The surface this antibody covers on its target, a DUF4115 domain-containing protein from Chromobacterium, is made largely of loops rich in glycine and alanine, one of which presents a phenylalanine. Neighbouring strands add charged side chains and a small hydrophobic patch.

The target sequence: MDIGEGSAQILVKRDAGMVGSACDTRIYVNGKLRALLGAGEVVRLRSNPGSVVIGAEPNGAFCGGNLKEVAGVAGAEQEARFRVLIDQSASMSVVQTATD

The starting antibody Fv: VH: QITLKESGPTLVKPTQTLTLTCSFSGFSLSTTGVGLGWIRQPPGKALEWLALINYRDGKLHTTSLKTRLTISKDTSKNQVVLTMTNMDPVDTATYYCARDVDTLDDSDYDRGIWGQGTTVTVSS VL: ELVLTQPPSVSAAPGQKVTISCSGSSSNVENSKFSWYQQLPGTAPKLLIYDNNKRESGIPDRFSGSKSGTSATLGITGLQTGDEADYYCGTFDQKLQEWVFGGGTELTVL

All structures and binding outcomes here are computational estimates, and none has been measured. Numbering runs sequentially along each chain. Binder residues carry VH or VL, and residues without a prefix belong to the target.

At the start, target F62 sits among VH I39, VH W49, VL F92 and VL W99, while VH R56 forms salt bridges with D24 and E41. Each step applies script-chosen edits to the incumbent, the best design so far.

Step 1, VH T103S in CDR-H3, leaves predicted affinity about the same. Threonine grazes L33 and L36, and serine grazes only L33, so the missing methyl group seems to matter little. The starting design stays.

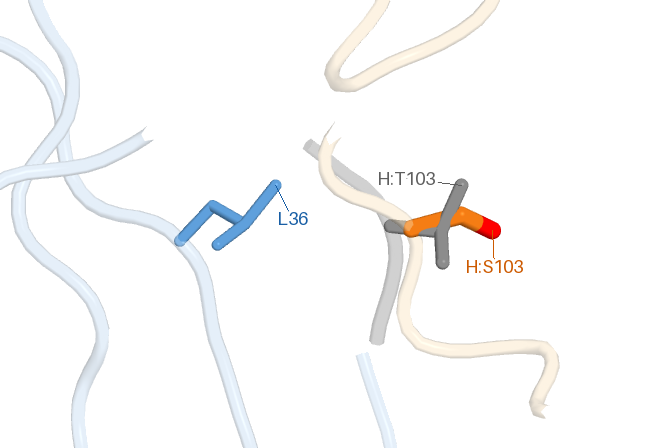
VH T103S is shown near target L36, with the old side chain gray, the new one orange and target residues blue. These views use one predicted model apiece and draw its polar contacts as dashes; the discussion ignores those that don't recur across predictions.

Step 2, VH T32F in CDR-H1, comes out behind in the prediction. Threonine lies just within reach of L36, and with phenylalanine the complex cannot be placed reliably. The ring may be too bulky for this edge.

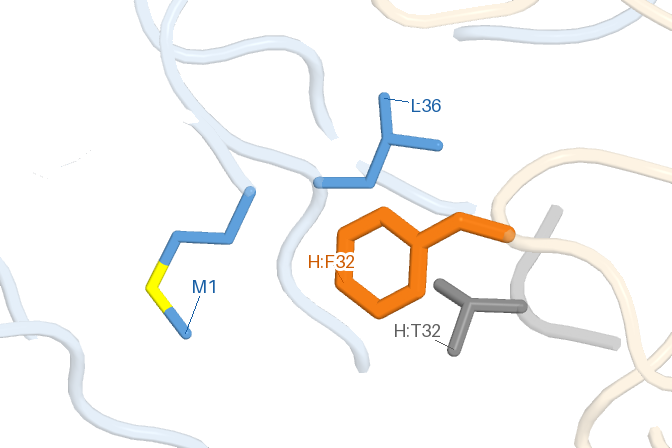
VH T32F is shown with target M1 and L36.

Step 3, VL W99V in CDR-L3, is predicted to bind better. Tryptophan rests against A61 and F62, whereas valine touches only F62. VH I39 and VH W49 lose F62, but CDR-H2 gains packing against S21 and A22 and a backbone hydrogen bond to G20. The smaller side chain may let the target settle closer to that loop. This variant becomes the incumbent.

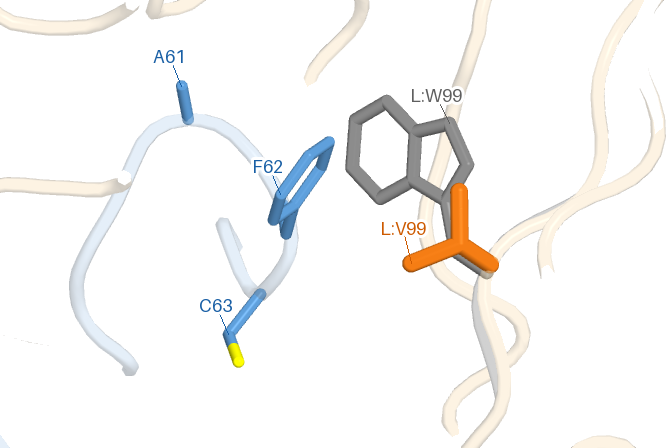
VL W99V is shown with target A61, F62 and C63.

Step 4, VH D100S in CDR-H3, comes out level in the prediction and is not kept. Aspartate hydrogen-bonds to the A61 backbone, and serine to that of F62, suggesting that either small polar group suits this loop. The recent CDR-H2 contacts disappear without an evident net cost.

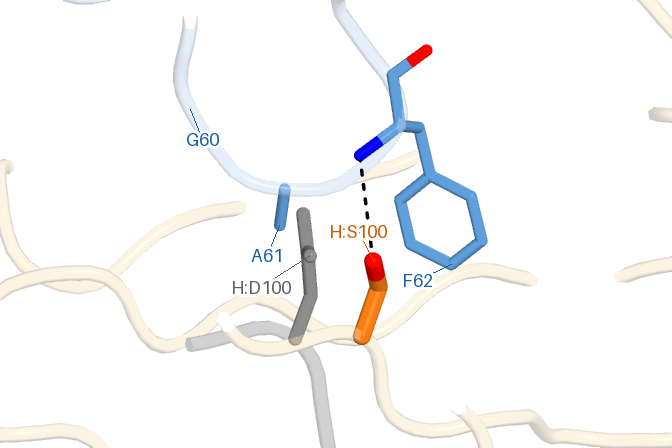
VH D100S is shown with target G60, A61 and F62.

Step 5 combines VH I53W, VH R56Y and VH L60Y in CDR-H2, and predicted affinity is far lower. In the incumbent, isoleucine skims A22, arginine pairs with D24 and E41, and leucine lies against S21 and A22. The variant has no trustworthy pose. Crowding and lost charge pairing are plausible causes, but no single edit can be blamed.

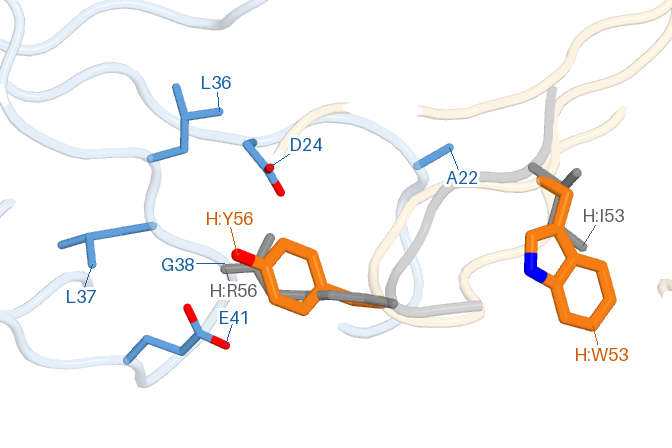
VH R56Y and VH I53W are laid onto the earlier design's pose near target A22, D24 and E41.

Step 6, VH G35K in CDR-H1, comes out ahead in the prediction. Glycine makes no lasting contact, while lysine reaches C63. VH A98 also gains packing against F62, and VH D100 against G60, although some hydrogen bonds to that loop go. Lysine's long hydrocarbon stem probably fills unused space. The edit joins the incumbent.

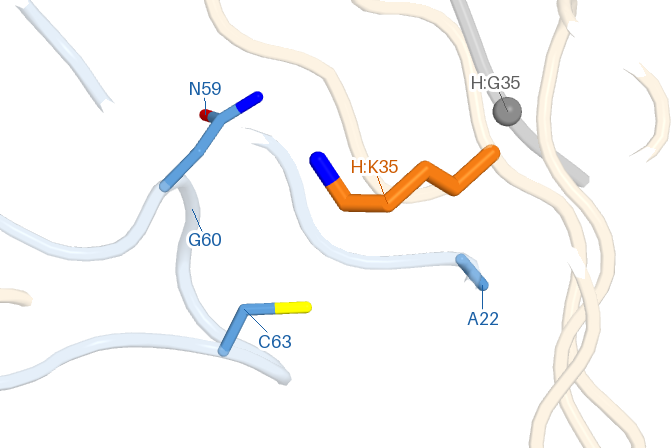
VH G35K is shown with target A22, N59, G60 and C63.

Step 7, with VH K35M, VL E30G and VL N31D, is predicted to bind worse. Methionine touches F62 instead of C63, glycine loses glutamate's backbone hydrogen bond to N66, and CDR-H2 loses contacts along G20 to A22. Aspartate adds a salt bridge to K68, which apparently does not compensate.

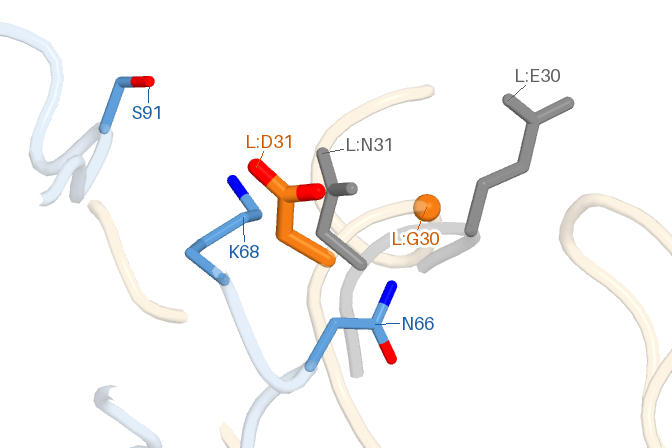
VL N31D and VL E30G are shown with target N66, K68 and S91.

Step 8, VL F92V in CDR-L3, makes little difference to predicted affinity. Valine keeps the ring's contacts with F62 and C63 and trades C23 for G64, so an aromatic side chain seems optional here. The incumbent stands.

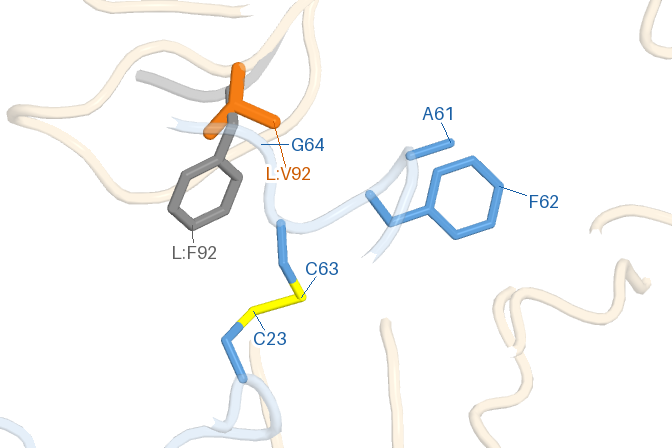
VL F92V is shown with target C23, F62, C63 and G64.

Step 9, VL V99A, is predicted to bind about as well as the incumbent. Alanine still touches F62, and VH I39 and VH W49 return to that ring, perhaps making up for the lost bulk. Valine stays.

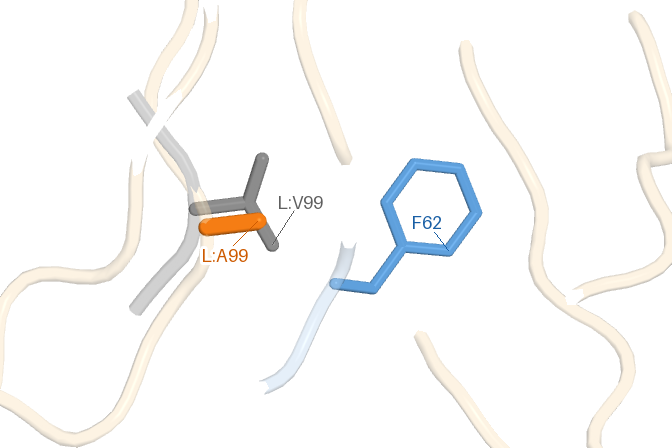
VL V99A is shown beside target F62.

Step 10 brings VH N54D, VH D100F and VH L104W, and comes out far behind in the prediction. The pose shifts. The new aspartate loses asparagine's hydrogen bond to the A22 backbone, and phenylalanine cannot replace the old aspartate's bonds to the A61 and F62 backbone. Tryptophan adds L36 to the patch leucine covered. Lost polar anchoring may outweigh the extra packing, though the edits are not separated.

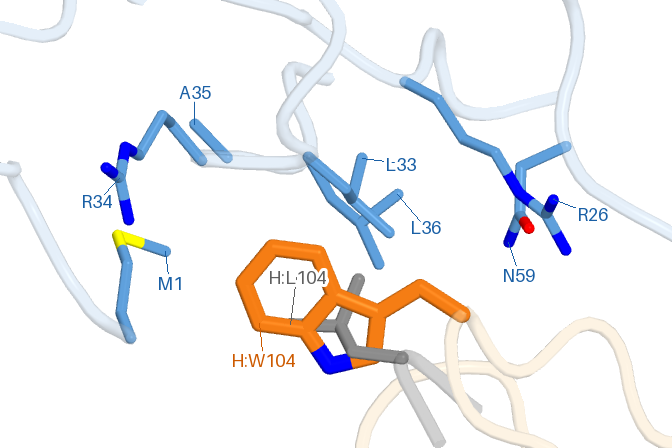
VH L104W is shown near target M1 and L33 to L36, with the old binder laid onto the new pose.

Step 11, VH G58H in CDR-H2, gives lower predicted affinity. Glycine only brushes G20 to A22, while histidine presses against S21 and A22 and hydrogen-bonds to the S21 backbone. However, VH R56 loses its D24 salt bridge and its bond to the L36 backbone. The new contacts may cost more next door than they bring.

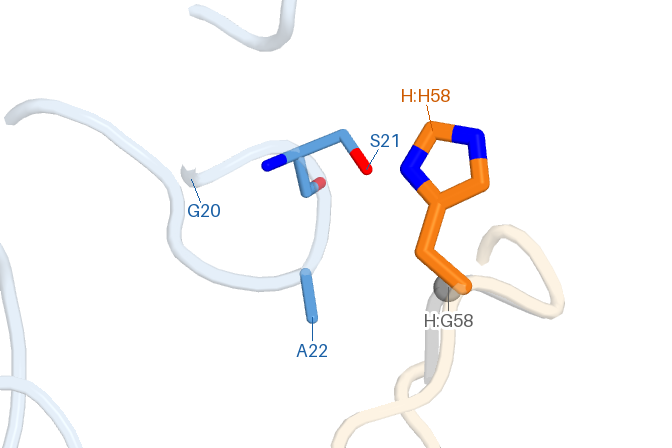
VH G58H is shown with target G20, S21 and A22.

Step 12 groups VH R56N, VL F92K and VL Q94K, and is predicted to bind worse. Asparagine bonds to the A39 backbone in place of arginine's salt bridges with D24 and E41. VL K92 keeps C63 but loses C23 and F62, and VL K94 exchanges a hydrogen bond to G64 for contact with A90. Removing charge near the acids or adding it beside F62 could each be costly.

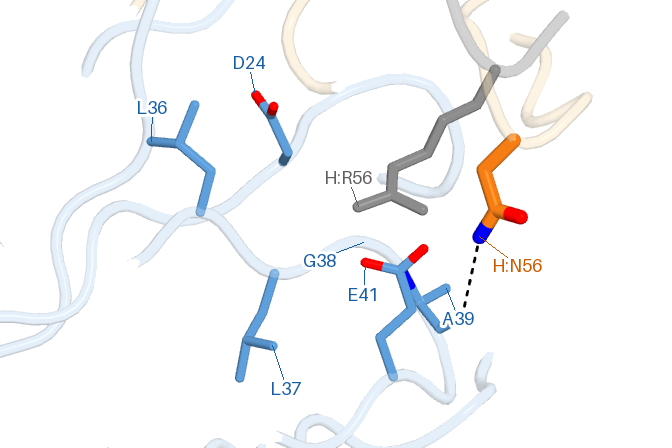
VH R56N is shown with target D24, A39 and E41.

Step 13, VL D51G in CDR-L2, ties with the incumbent in the prediction and is not kept. Aspartate only just reaches R26 in the incumbent, so glycine, with no stable contact, probably gives up little.

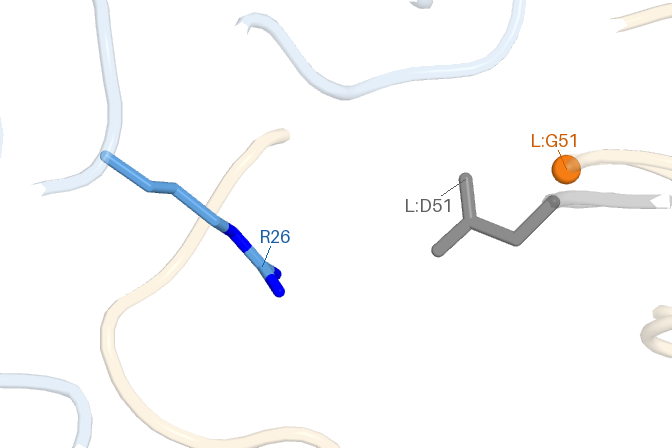
VL D51G is shown near target R26.

Step 14, VL D51Q, also leaves predicted affinity about where it was. Glutamine skims R26 and G60, reinforcing the impression that this position is peripheral. Aspartate stays.

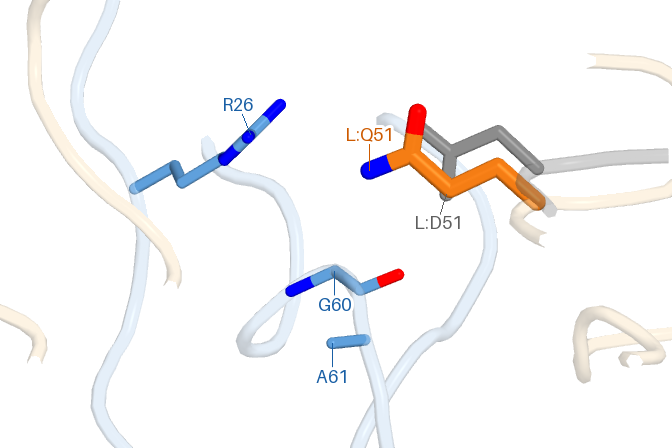
VL D51Q is shown with target R26, G60 and A61.

Step 15, VH N54R in CDR-H2, is predicted to bind far worse. Asparagine sits against A22 and hydrogen-bonds to its backbone, and with arginine no dependable pose emerges. Together with step 10, this suggests that the site needs a compact, neutral hydrogen-bonding group.

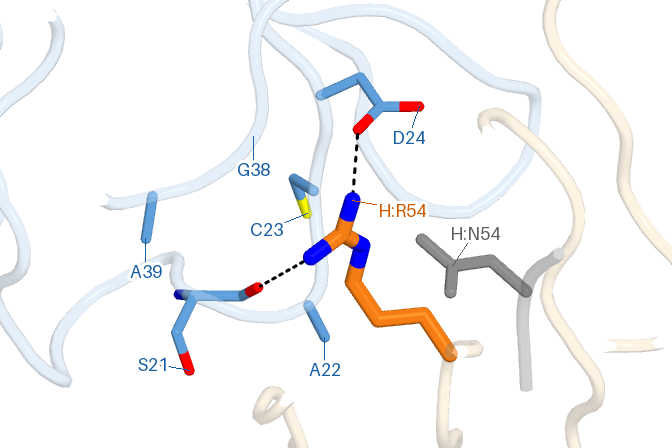
VH N54R is shown with target S21, A22, C23 and D24.

Step 16, VL N31D alone in CDR-L1, comes out even in the prediction and is not kept. The backbone bond to N66 survives and a salt bridge to K68 appears, its benefit perhaps offset by the cost of shedding water. The decline in step 7 therefore probably involves the other edits.

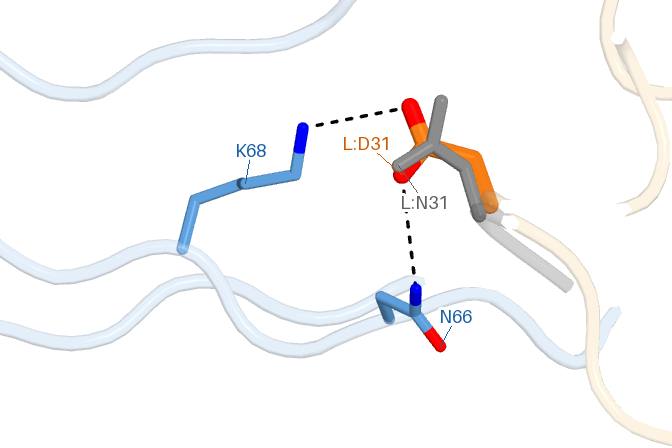
VL N31D is shown with target N66 and K68.

Step 17 combines VH R56K, VH D102N and VL F92V, and predicted affinity is higher. Lysine keeps the E41 salt bridge while releasing D24 and L36. Asparagine replaces aspartate's R26 salt bridge with a hydrogen bond to N59, and valine again covers F62 to G64. Elsewhere, VH K35 bonds to the N59 backbone and VH R111 no longer sits near the like-charged R26, though VL D51 now lies near E57. Since VL F92V alone was neutral, the gain presumably needs a VH edit or the combination. All are carried forward.

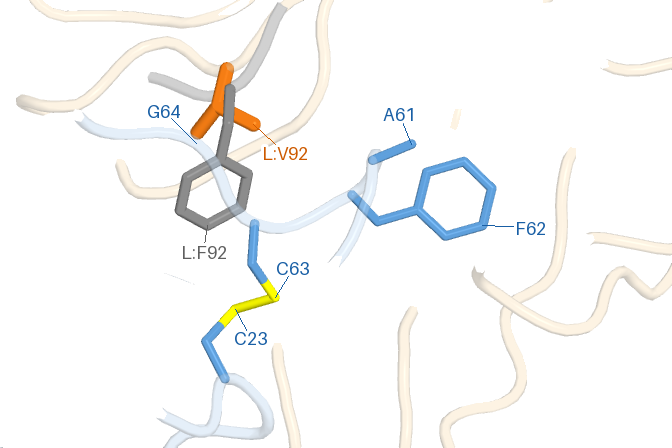
VL F92V is shown among target C23 and A61 to G64.

The best design carries VH G35K, VH R56K, VH D102N, VL F92V and VL W99V. It is predicted to bind far better than the start, with moderate confidence in the modelled interface.

Its sequence: VH: QITLKESGPTLVKPTQTLTLTCSFSGFSLSTTGVKLGWIRQPPGKALEWLALINYKDGKLHTTSLKTRLTISKDTSKNQVVLTMTNMDPVDTATYYCARDVNTLDDSDYDRGIWGQGTTVTVSS VL: ELVLTQPPSVSAAPGQKVTISCSGSSSNVENSKFSWYQQLPGTAPKLLIYDNNKRESGIPDRFSGSKSGTSATLGITGLQTGDEADYYCGTVDQKLQEVVFGGGTELTVL

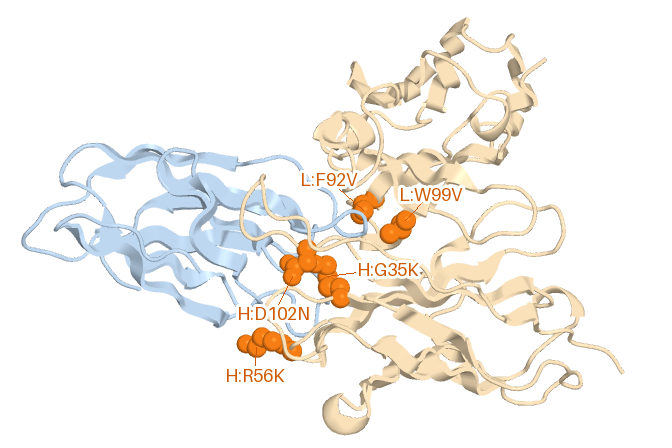
The final complex shows the target in pale blue, the binder in pale orange and side chains that differ from the start as orange spheres.

The predictions favor a binder that encloses target F62 while holding the backbone of the nearby loops. Modest hydrophobic side chains suffice there: valine or alanine at VL 99 fares better than tryptophan, and VL 92 accepts valine or phenylalanine. Lysine at VH 35 supplies useful reach toward C63.

For backbone hydrogen bonds, they favor asparagine at VH 54 against A22 and a small polar residue at VH 100 against A61 and F62. A positive side chain at VH 56 facing E41 and asparagine at VH 102 facing N59 also fit, although that evidence comes from grouped edits.

The things to avoid, by these predictions, are bulky rings at VH 32 or across CDR-H2, charge at VH 54, and new contacts that dislodge a neighbour's existing bonds.